# Tuning a minibinder against a STAS domain

The starting design is an 82-residue minibinder that lays its third and fourth helices across a mostly helical surface of its target, a STAS domain-containing protein from Pseudomonadota.

Target sequence: MSSLDKKHARKLYVGEELTKATIVQELSNAVAFLKGHGSPKQSSAVCIDFIKLKRIDTLAVVFIVQIERFIARSSEDLKISYQNLPNDLTSLLKLTSMEQAIFHD

Starting binder: MNLPFDFKGKYSKKDFEKIEKELKNRKFKSKEEKINFLKEKLKKIDKDDFLAEVVFFQLADEFLSKEELIELIKKDIKFLNQ

Predicted starting complex, target first:
């Protein structure tokens, strides 16, 4: 059951940058994705994948903060996972005391 | 600054551009005064709006050091846990 749920999870690929220049667009894309894009029967399992991410600045943490806020305020029980977090983003999450939020499972 | 406003309907790009212009052109006595000015202006956009909070940090990054910005993010996260 749980591996089947992960197999069918909706997946969003973050772009190549999470920086001052891109953060608003990337968050806009993520919020639209999390809302299910007009389909009320969408799977509640979602994945945000950072495999394409090559460059960050300090604001990359704000992306994660806002995603967690959206999930916490959602009336749906969204099950989120973060995949392929680069080491520099993980280090920034540690500096801001956010590392606990991203270890979902 | 680049503010790609793809958020439909609730806010206009002009509202944020006006705040950015005032922030750049107005004299402030301190970084703290700049932060408070920015918070007051963005408060009118709806403090529960995810865009307004991202724009706050995007604009604050222009005049704060990395360490100052990290501390502000930490305070924001603590506030969310209430």
């Amino acid at each position: 059951m749980s591996s089947l749920d992960k197999k069918h999870a909706r997946k969003l690929y973050v772009g190549e940058e999470l920086t001052k220049a891109t953060i608003v667009q990337e968050l806009s894309n993520a919020v639209a994705f999390l809302k299910g894009h007009g389909s009320p029967k969408q799977s509640s399992a979602v994945c945000i994948d950072f495999i394409k991410l090559k460059r960050i600045d300090t604001l990359a943490v704000v992306f994660i903060v806002q995603i967690e806020r959206f999930i916490a305020r959602s009336s749906e029980d969204l099950k989120i996972s973060y995949q392929n977090l680069p080491n520099d983003l993980t280090s920034l999450l540690k500096l801001t005391s956010m590392e606990q939020a991203i270890f979902h499972d | 600054m680049n503010l790609p406003f793809d958020f439909k309907g609730k806010y206009s790009k002009k509202d944020f551009e006006k705040i950015e212009k005032e922030l750049k052109n107005r004299k402030f006595k301190s970084k703290e005064e700049k932060i408070n000015f920015l918070k007051e202006k963005l408060k009118k956009i709806d403090k529960d709006d995810f865009l307004a909070e991202v724009v706050f940090f995007q604009l604050a990054d222009e005049f704060l050091s990395k360490e100052e910005l990290i501390e502000l993010i930490k305070k924001d996260i603590k506030f969310l846990n209430q």

On binder helix 3, Val54 meets target Ile23, Val24 and Leu27, Phe57 rests on target Val62, and Glu53 and Glu62 form salt bridges with target Arg69 and Lys20, respectively. On helix 4, Ile70, Ile73 and Ile77 gather around target Thr96.

All structures and outcomes here come from computation, and none has been checked by experiment. Each mutant is built from the incumbent, the best design so far, and its mutations are kept only if it does better. Residues belong to the binder unless labelled as the target's.

## 1. Position 62

Q: Would Glu62 to Pro strengthen the binder's predicted grip on the target?

A: No, it greatly weakens the predicted grip, and the mutant cannot be placed reliably. Proline cannot keep the glutamate's salt bridge to target Lys20. It also lacks a backbone NH and probably distorts helix 3, so charge may be only part of the loss.

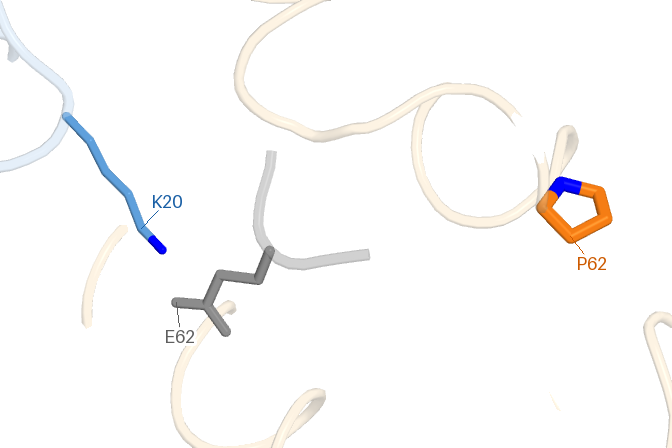
Glu62 to Pro, overlaid on the earlier design's pose, with the old side chain gray, the new one orange and target Lys20 blue. Throughout, dashed lines are the polar contacts of just the one model drawn; a bond that most other predictions lack is treated as absent in the text.

## 2. Positions 53, 61 and 69

Q: Do Glu53 to Phe, Asp61 to His and Leu69 to Phe leave predicted binding unchanged?

A: Yes, essentially unchanged. Phe53 stays against target Gln66 but gives up the salt bridge to target Arg69. His61 removes a negative charge near target Asp57 and hydrogen-bonds to target Thr58, while Phe69 extends to target Leu59 and Val62. Gains and losses may cancel.

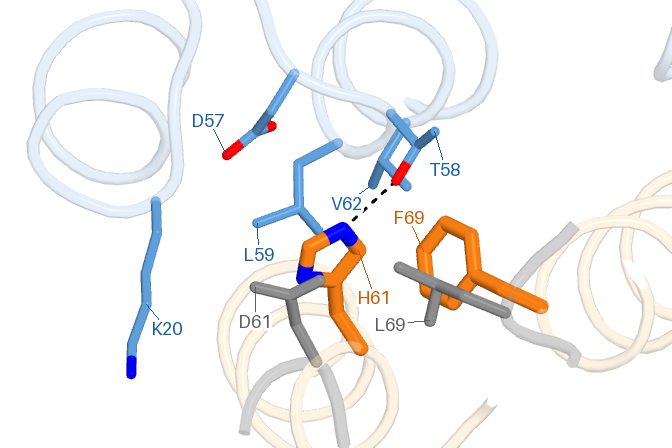
Asp61 to His and Leu69 to Phe, with target Asp57, Thr58, Leu59 and Val62.

## 3. Position 54

Q: True or false: compared with the incumbent, Val54 to Met changes predicted binding very little.

A: False; predicted binding improves. Methionine keeps valine's contacts with target Ile23, Val24 and Leu27 and also reaches target Val62 and Phe63. Its long, flexible, nonpolar side chain seems to fill this hydrophobic pocket more fully. Nearby, Leu51 settles against target Leu27 and Ser28. This mutant becomes the incumbent.

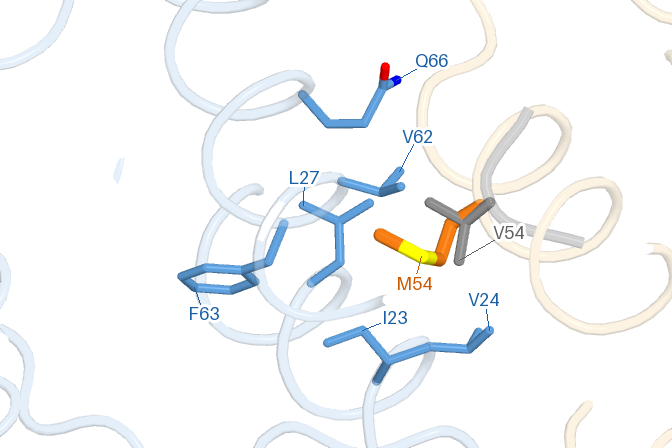
Val54 to Met among target Ile23, Val24, Leu27, Val62 and Phe63.

## 4. Positions 53, 61 and 81

Q: Say whether Glu53 to Gln, Asp61 to Tyr and Asn81 to Lys together raise predicted binding.

A: They do. Gln53 trades a salt bridge for hydrogen bonds to target Gln66 and Arg69. Tyr61 replaces an acid that sat near target Asp57 with a ring lying against target Lys20, Asp57 and Leu59, plausibly easing repulsion. Position 81 has no lasting target contact before or after. The credit cannot be divided, and all three mutations join the incumbent.

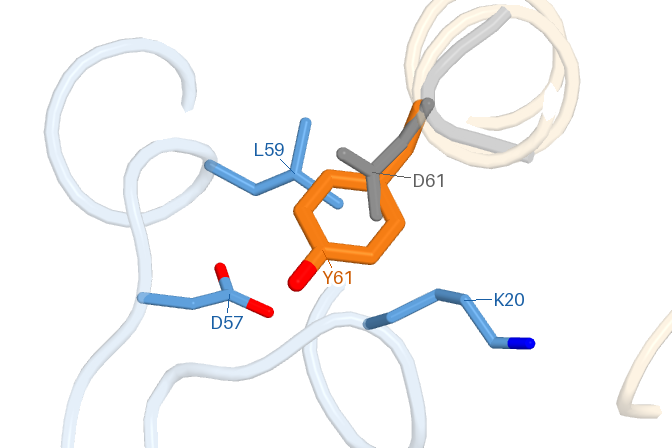
Asp61 to Tyr beside target Lys20, Asp57 and Leu59.

## 5. Position 67

Q: Is it correct to say that the Glu67 to Asp mutant outperforms the incumbent in predicted binding?

A: Incorrect; predicted performance is on par. Neither acid at this helix 4 position holds on to the target, so shortening it probably matters little.

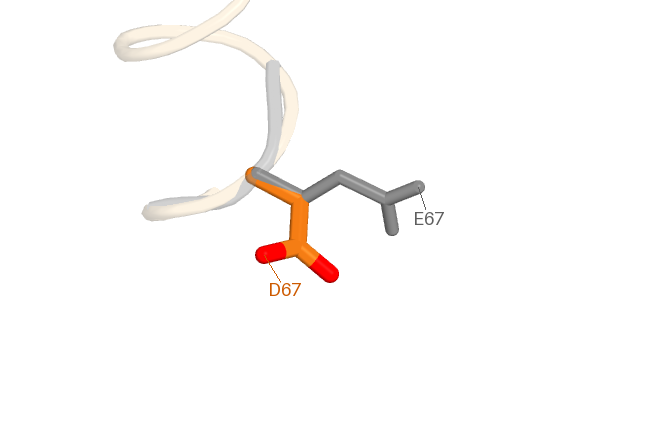
Glu67 to Asp, with no target residue near enough to draw.

## 6. Positions 5, 54 and 73

Q: Would Phe5 to Leu, Met54 to Ser and Ile73 to Gln strengthen the modelled grip?

A: No, they weaken it severely. Leu5 loses the loop's contact from this position to target Val24. Ser54 retains only target Leu27 from methionine's pocket, and Gln73 keeps target Val62 but swaps target Thr96 for Val65. Putting polar groups on nonpolar surface is a likely cause, though no mutation is tested alone.

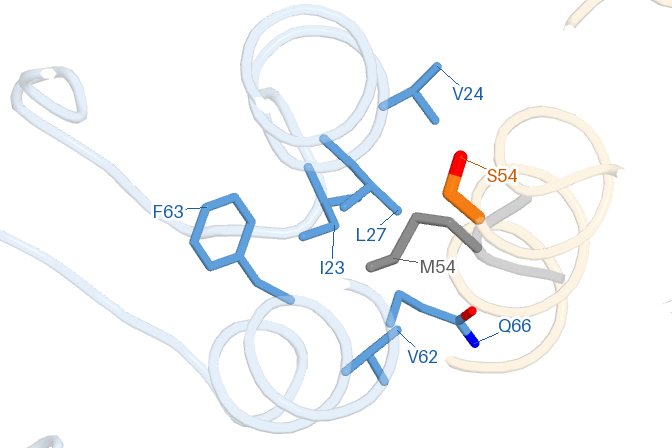
Met54 to Ser among target Ile23, Val24, Leu27, Val62 and Phe63.

## 7. Position 13

Q: Does Lys13 to Glu leave predicted binding unchanged?

A: Yes, about unchanged. The charge reverses, but on helix 1, where neither side chain engages the target.

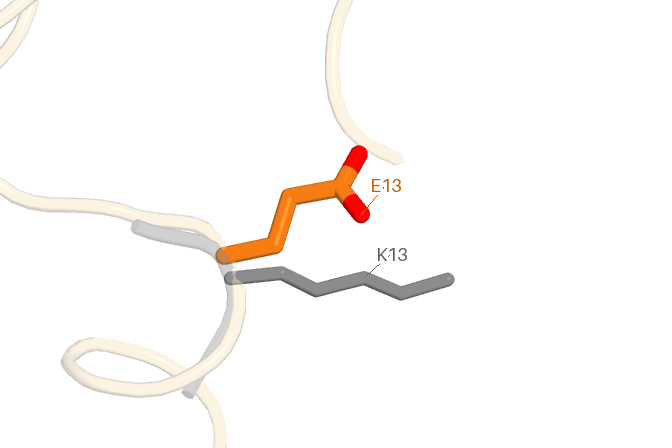
Lys13 to Glu, with no target residue within drawing range.

## 8. Positions 51, 58 and 70

Q: True or false: Leu51 to Met, Gln58 to Tyr and Ile70 to Gln change predicted binding very little.

A: True. Met51 adds target Val24 to leucine's partners, target Leu27 and Ser28. Tyr58 exchanges a hydrogen bond to the backbone of target Lys20 for packing against that residue and target Val24. Gln70 touches target Thr96, as isoleucine does. The added contact brings no clear net benefit.

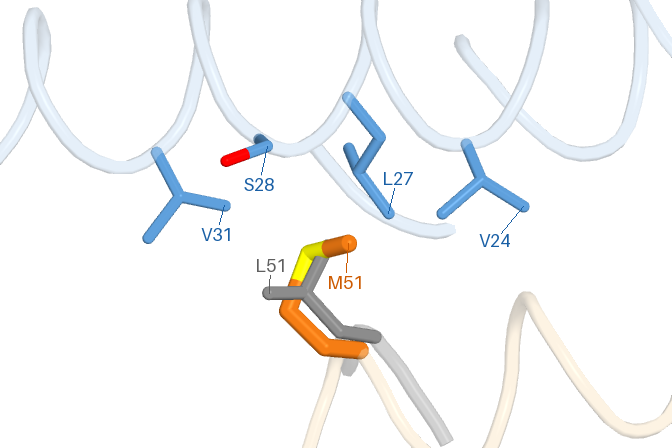
Leu51 to Met near target Val24, Leu27 and Ser28.

## 9. Positions 48, 69 and 76

Q: Say whether Asp48 to Thr, Leu69 to Arg and Asp76 to Gln raise predicted binding.

A: They don't; they lower it. Thr48 loses a salt bridge to target Arg73, Gln76 loses the salt bridge and backbone hydrogen bond to target Arg69, and Arg69 on the binder only grazes target Thr58, where leucine rests. Removing acids and adding a base may suit this arginine-bearing surface poorly, but the individual costs are unknown.

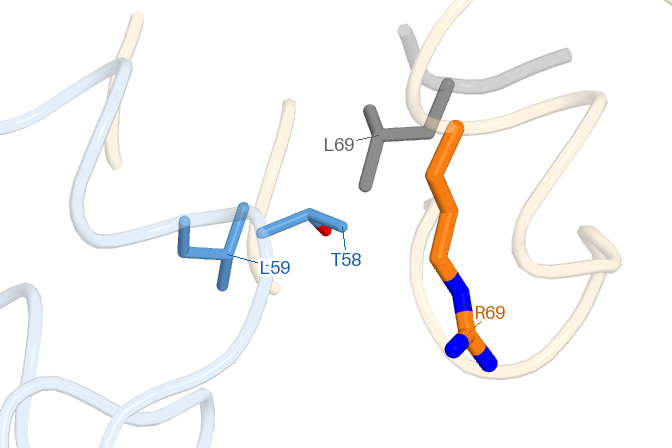
Leu69 to Arg beside target Thr58 and Leu59.

## 10. Position 57

Q: Is it correct to say that the Phe57 to Leu mutant outperforms the incumbent in predicted binding?

A: Incorrect; it is predicted to underperform by a wide margin. Both side chains touch target Val62, so that contact does not explain the drop. Elsewhere, Asp76 loses its salt bridge to target Arg69. The broad ring may fill space or brace the binder's helices in a way leucine cannot.

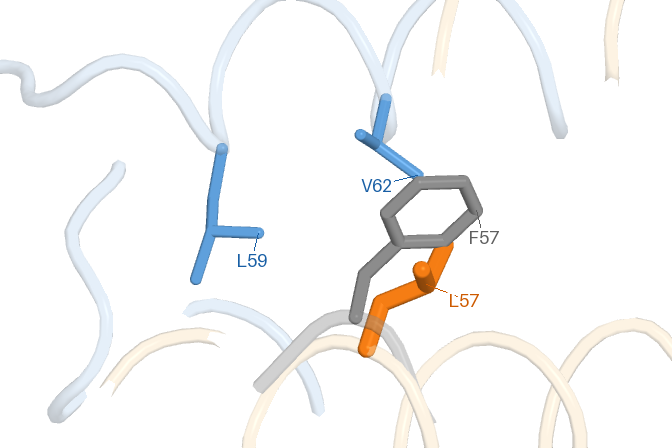
Phe57 to Leu beside target Leu59 and Val62.

## 11. Position 50

Q: Would Phe50 to Glu strengthen the predicted grip?

A: No, predicted binding stays roughly where it was. Glutamate keeps the backbone hydrogen bond to target Gln66 and contact with target Phe70. It gains a salt bridge to target Arg73, but Asp48 loses its own, so the pairing seems merely to change hands.

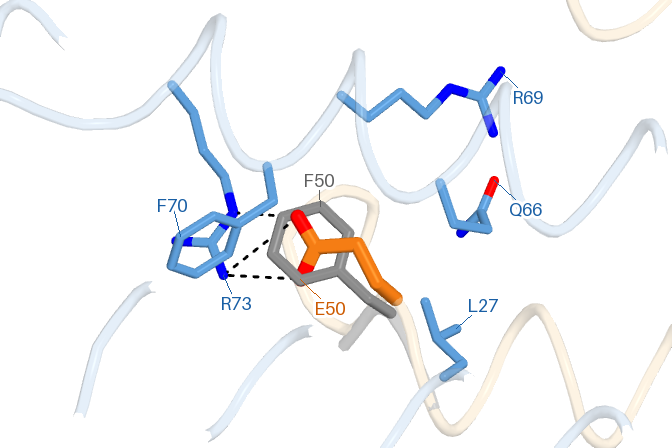
Phe50 to Glu with target Gln66, Arg69, Phe70 and Arg73.

## 12. Positions 62, 74 and 77

Q: Do Glu62 to His, Lys74 to Glu and Ile77 to Met leave predicted binding unchanged?

A: No, predicted binding goes down. His62 replaces the salt bridge to target Lys20 with a hydrogen bond. Glu74 gains a hydrogen bond to the backbone of target Ser97, while Met77 keeps target Val65 and Met98 but leaves target Thr96. The lost charge pair is one possible cause.

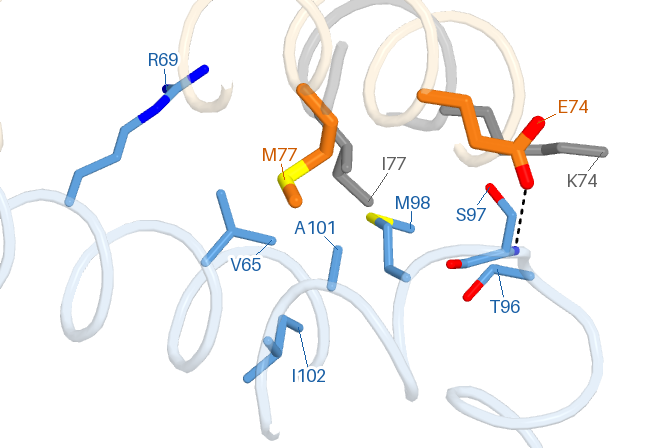
Lys74 to Glu and Ile77 to Met near target Val65, Thr96, Ser97 and Met98.

## 13. Positions 54, 61 and 77

Q: True or false: Met54 to Phe, Tyr61 to Leu and Ile77 to Val change predicted binding very little.

A: False; predicted binding deteriorates sharply, and no trustworthy bound arrangement emerges. A rigid ring may crowd methionine's pocket, and leucine may cover target Lys20, Asp57 and Leu59 less well than tyrosine. Valine also shortens the side chain facing target Met98. Without new contacts to inspect, the cause stays open.

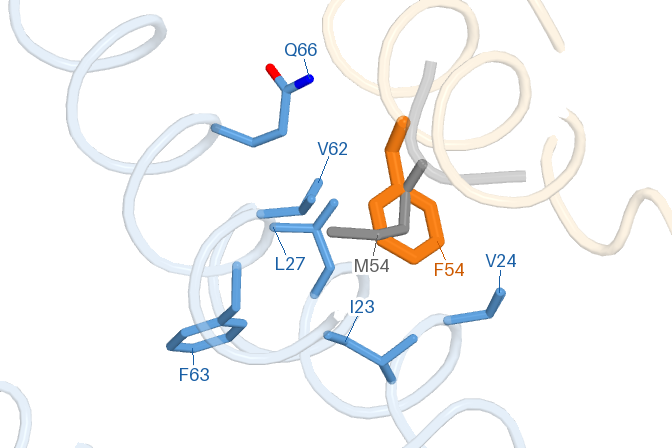
Met54 to Phe with target Ile23, Val24, Leu27, Val62 and Phe63.

## 14. Positions 50, 54 and 76

Q: Say whether Phe50 to Pro, Met54 to Ile and Asp76 to Phe raise predicted binding.

A: They don't; predicted binding is flat. Pro50 touches only target Gln66 and loses the backbone hydrogen bond. Ile54 keeps methionine's partners except target Phe63, suggesting another sizeable aliphatic residue can serve. Phe76 leaves target Arg69 for target Val65, so that salt bridge appears replaceable.

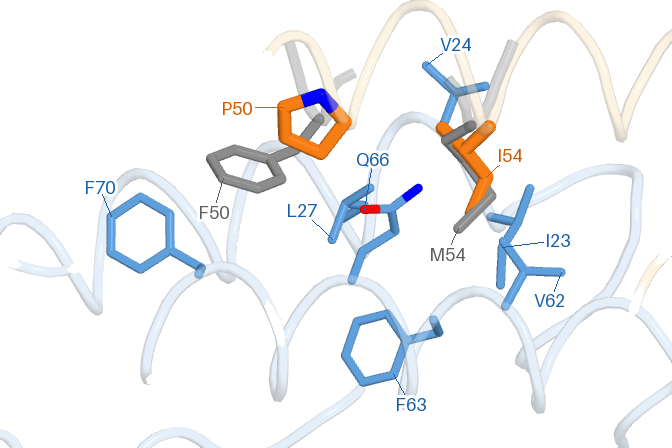
Phe50 to Pro and Met54 to Ile with target Leu27, Val62, Phe63, Gln66 and Phe70.

## 15. Positions 57, 62 and 73

Q: Is it correct to say that the mutant with Phe57 to Thr, Glu62 to Asp and Ile73 to Val outperforms the incumbent in predicted binding?

A: Incorrect; it falls far behind in the prediction. Thr57 still touches target Val62, Asp62 still pairs with target Lys20, and Val73 swaps target Thr96 for Val65. These modest contact changes explain little. Losing the ring at 57 is the leading suspect, since leucine there is costly on its own.

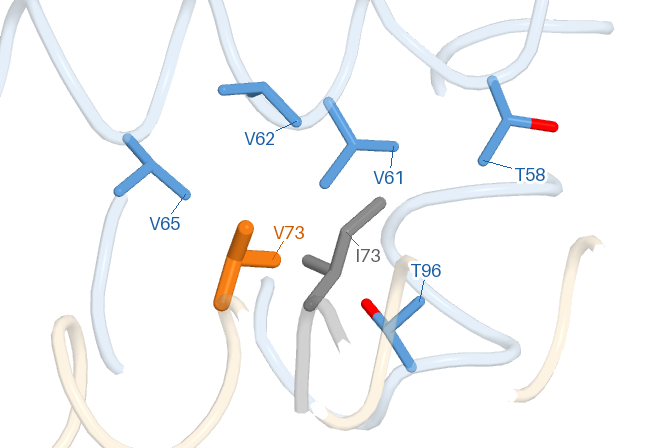
Ile73 to Val near target Val62, Val65 and Thr96.

## 16. Positions 50, 51 and 58

Q: Would Phe50 to Leu, Leu51 to Val and Gln58 to Phe strengthen the modelled grip?

A: No, it stays about the same. Leu50 preserves the backbone hydrogen bond to target Gln66, and Val51 only brushes the target around Leu27 and Ser28. Phe58 trades glutamine's hydrogen bond for contact with target Lys20 and Val24, much as tyrosine does. These positions seem fairly forgiving.

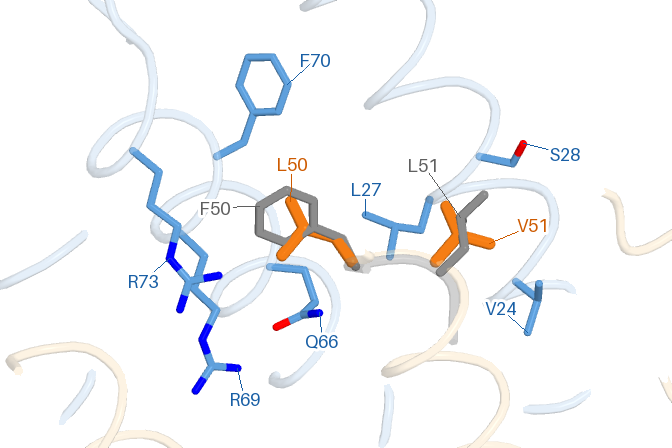
Phe50 to Leu and Leu51 to Val with target Leu27, Ser28, Gln66 and Phe70.

## 17. Positions 5, 47 and 77

Q: Do Phe5 to Leu, Lys47 to Trp and Ile77 to Tyr leave predicted binding unchanged?

A: No, predicted binding drops. Leu5 again lets go of target Val24. Trp47 removes a positive charge beside target Arg73, which would ordinarily help. Tyr77 gains target Glu68 and Ala101 but loses target Thr96. The ring may be too bulky, or the loss of Phe5 may matter more.

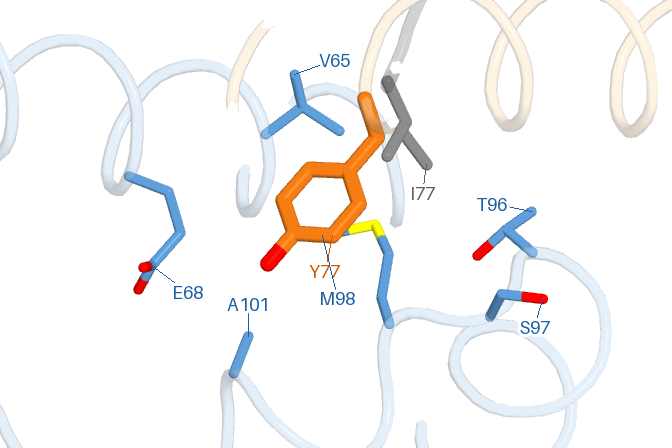
Ile77 to Tyr among target Val65, Glu68, Thr96, Met98 and Ala101.

## 18. Positions 51, 61 and 73

Q: True or false: Leu51 to Thr, Tyr61 to Leu and Ile73 to His change predicted binding very little.

A: False; predicted binding deteriorates greatly, leaving the mutant's placement uncertain. Polar side chains replace leucine against target Leu27 and isoleucine against target Val62 and Thr96, and the ring beside target Asp57 goes. Tyr61 to Leu has now appeared in two heavy losses, though never alone.

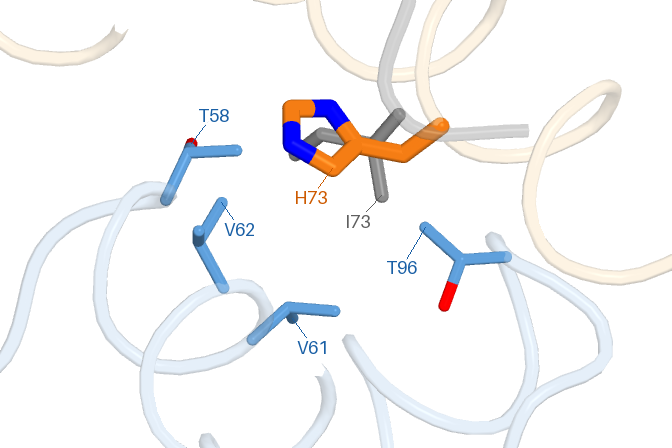
Ile73 to His, overlaid on the earlier design's pose, near target Val61, Val62 and Thr96.

## 19. Positions 58, 76 and 77

Q: Say whether Gln58 to Ile, Asp76 to Tyr and Ile77 to Val raise predicted binding.

A: They do, and all three are kept. Ile58 gives up a hydrogen bond to lie against target Lys20 and Ile23. Tyr76 loses the salt bridge and only skims target Arg69. Val77 keeps target Met98 and trades target Val65 and Thr96 for Ser97. Ile70 now meets target Leu92 and Leu95, and Lys81 hydrogen-bonds to the backbone of target Ser97, so helix 4 may sit better. No single mutation can claim the gain, but Val77 alone seems unlikely to explain mutant 13.

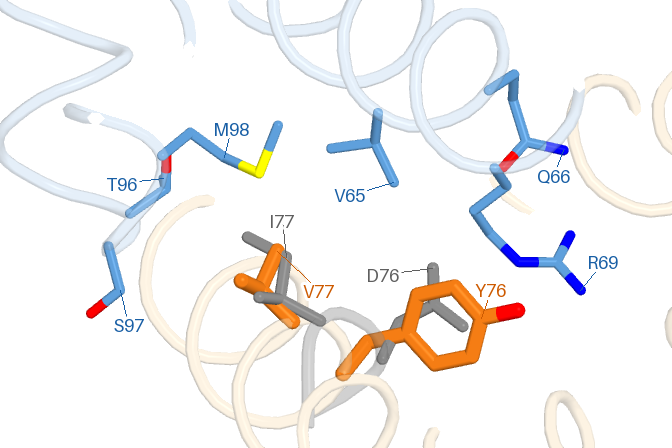
Asp76 to Tyr and Ile77 to Val with target Val65, Arg69, Thr96, Ser97 and Met98.

## What this target wants from a binder

Mutant 19 is the best design overall, with a confidently modelled interface and far better predicted binding than the start. It carries Glu53 to Gln, Val54 to Met, Gln58 to Ile, Asp61 to Tyr, Asp76 to Tyr, Ile77 to Val and Asn81 to Lys.

Final binder: MNLPFDFKGKYSKKDFEKIEKELKNRKFKSKEEKINFLKEKLKKIDKDDFLAQMVFFILAYEFLSKEELIELIKKYVKFLKQ

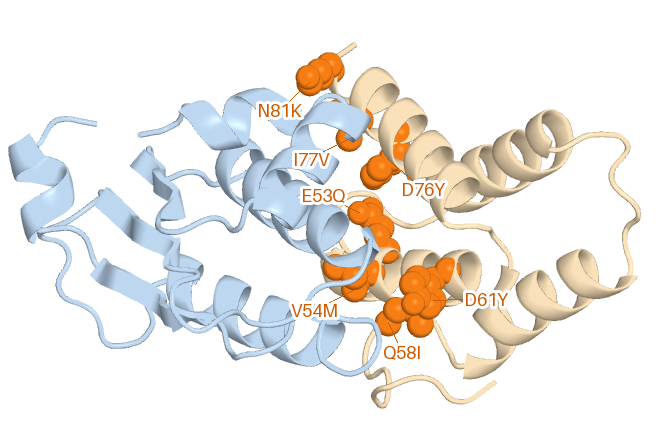
The final complex, with the target pale blue, the binder pale orange and side chains that differ from the start as orange spheres.

The predictions favor a nonpolar center. The clearest evidence, from single mutations, supports Met54 in the pocket around target Ile23, Val24, Leu27 and Val62, and the Phe57 ring against target Val62. Ile73 against target Val62 and Thr96 also looks important, although it is only ever changed in combination.

Around that center, the predictions favor Gln53 hydrogen-bonding to target Gln66 and Arg69, Tyr61 beside target Asp57, Glu62 paired with target Lys20, and compact aliphatic residues at 58 and 77, all with less direct support. Positions 13, 50 and 67 tolerate the changes tried.

They disfavor proline at 62 and smaller, non-aromatic residues at 57. More tentatively, avoid serine or phenylalanine at 54, polar residues at 73, leucine at 61 and a positive charge at 69.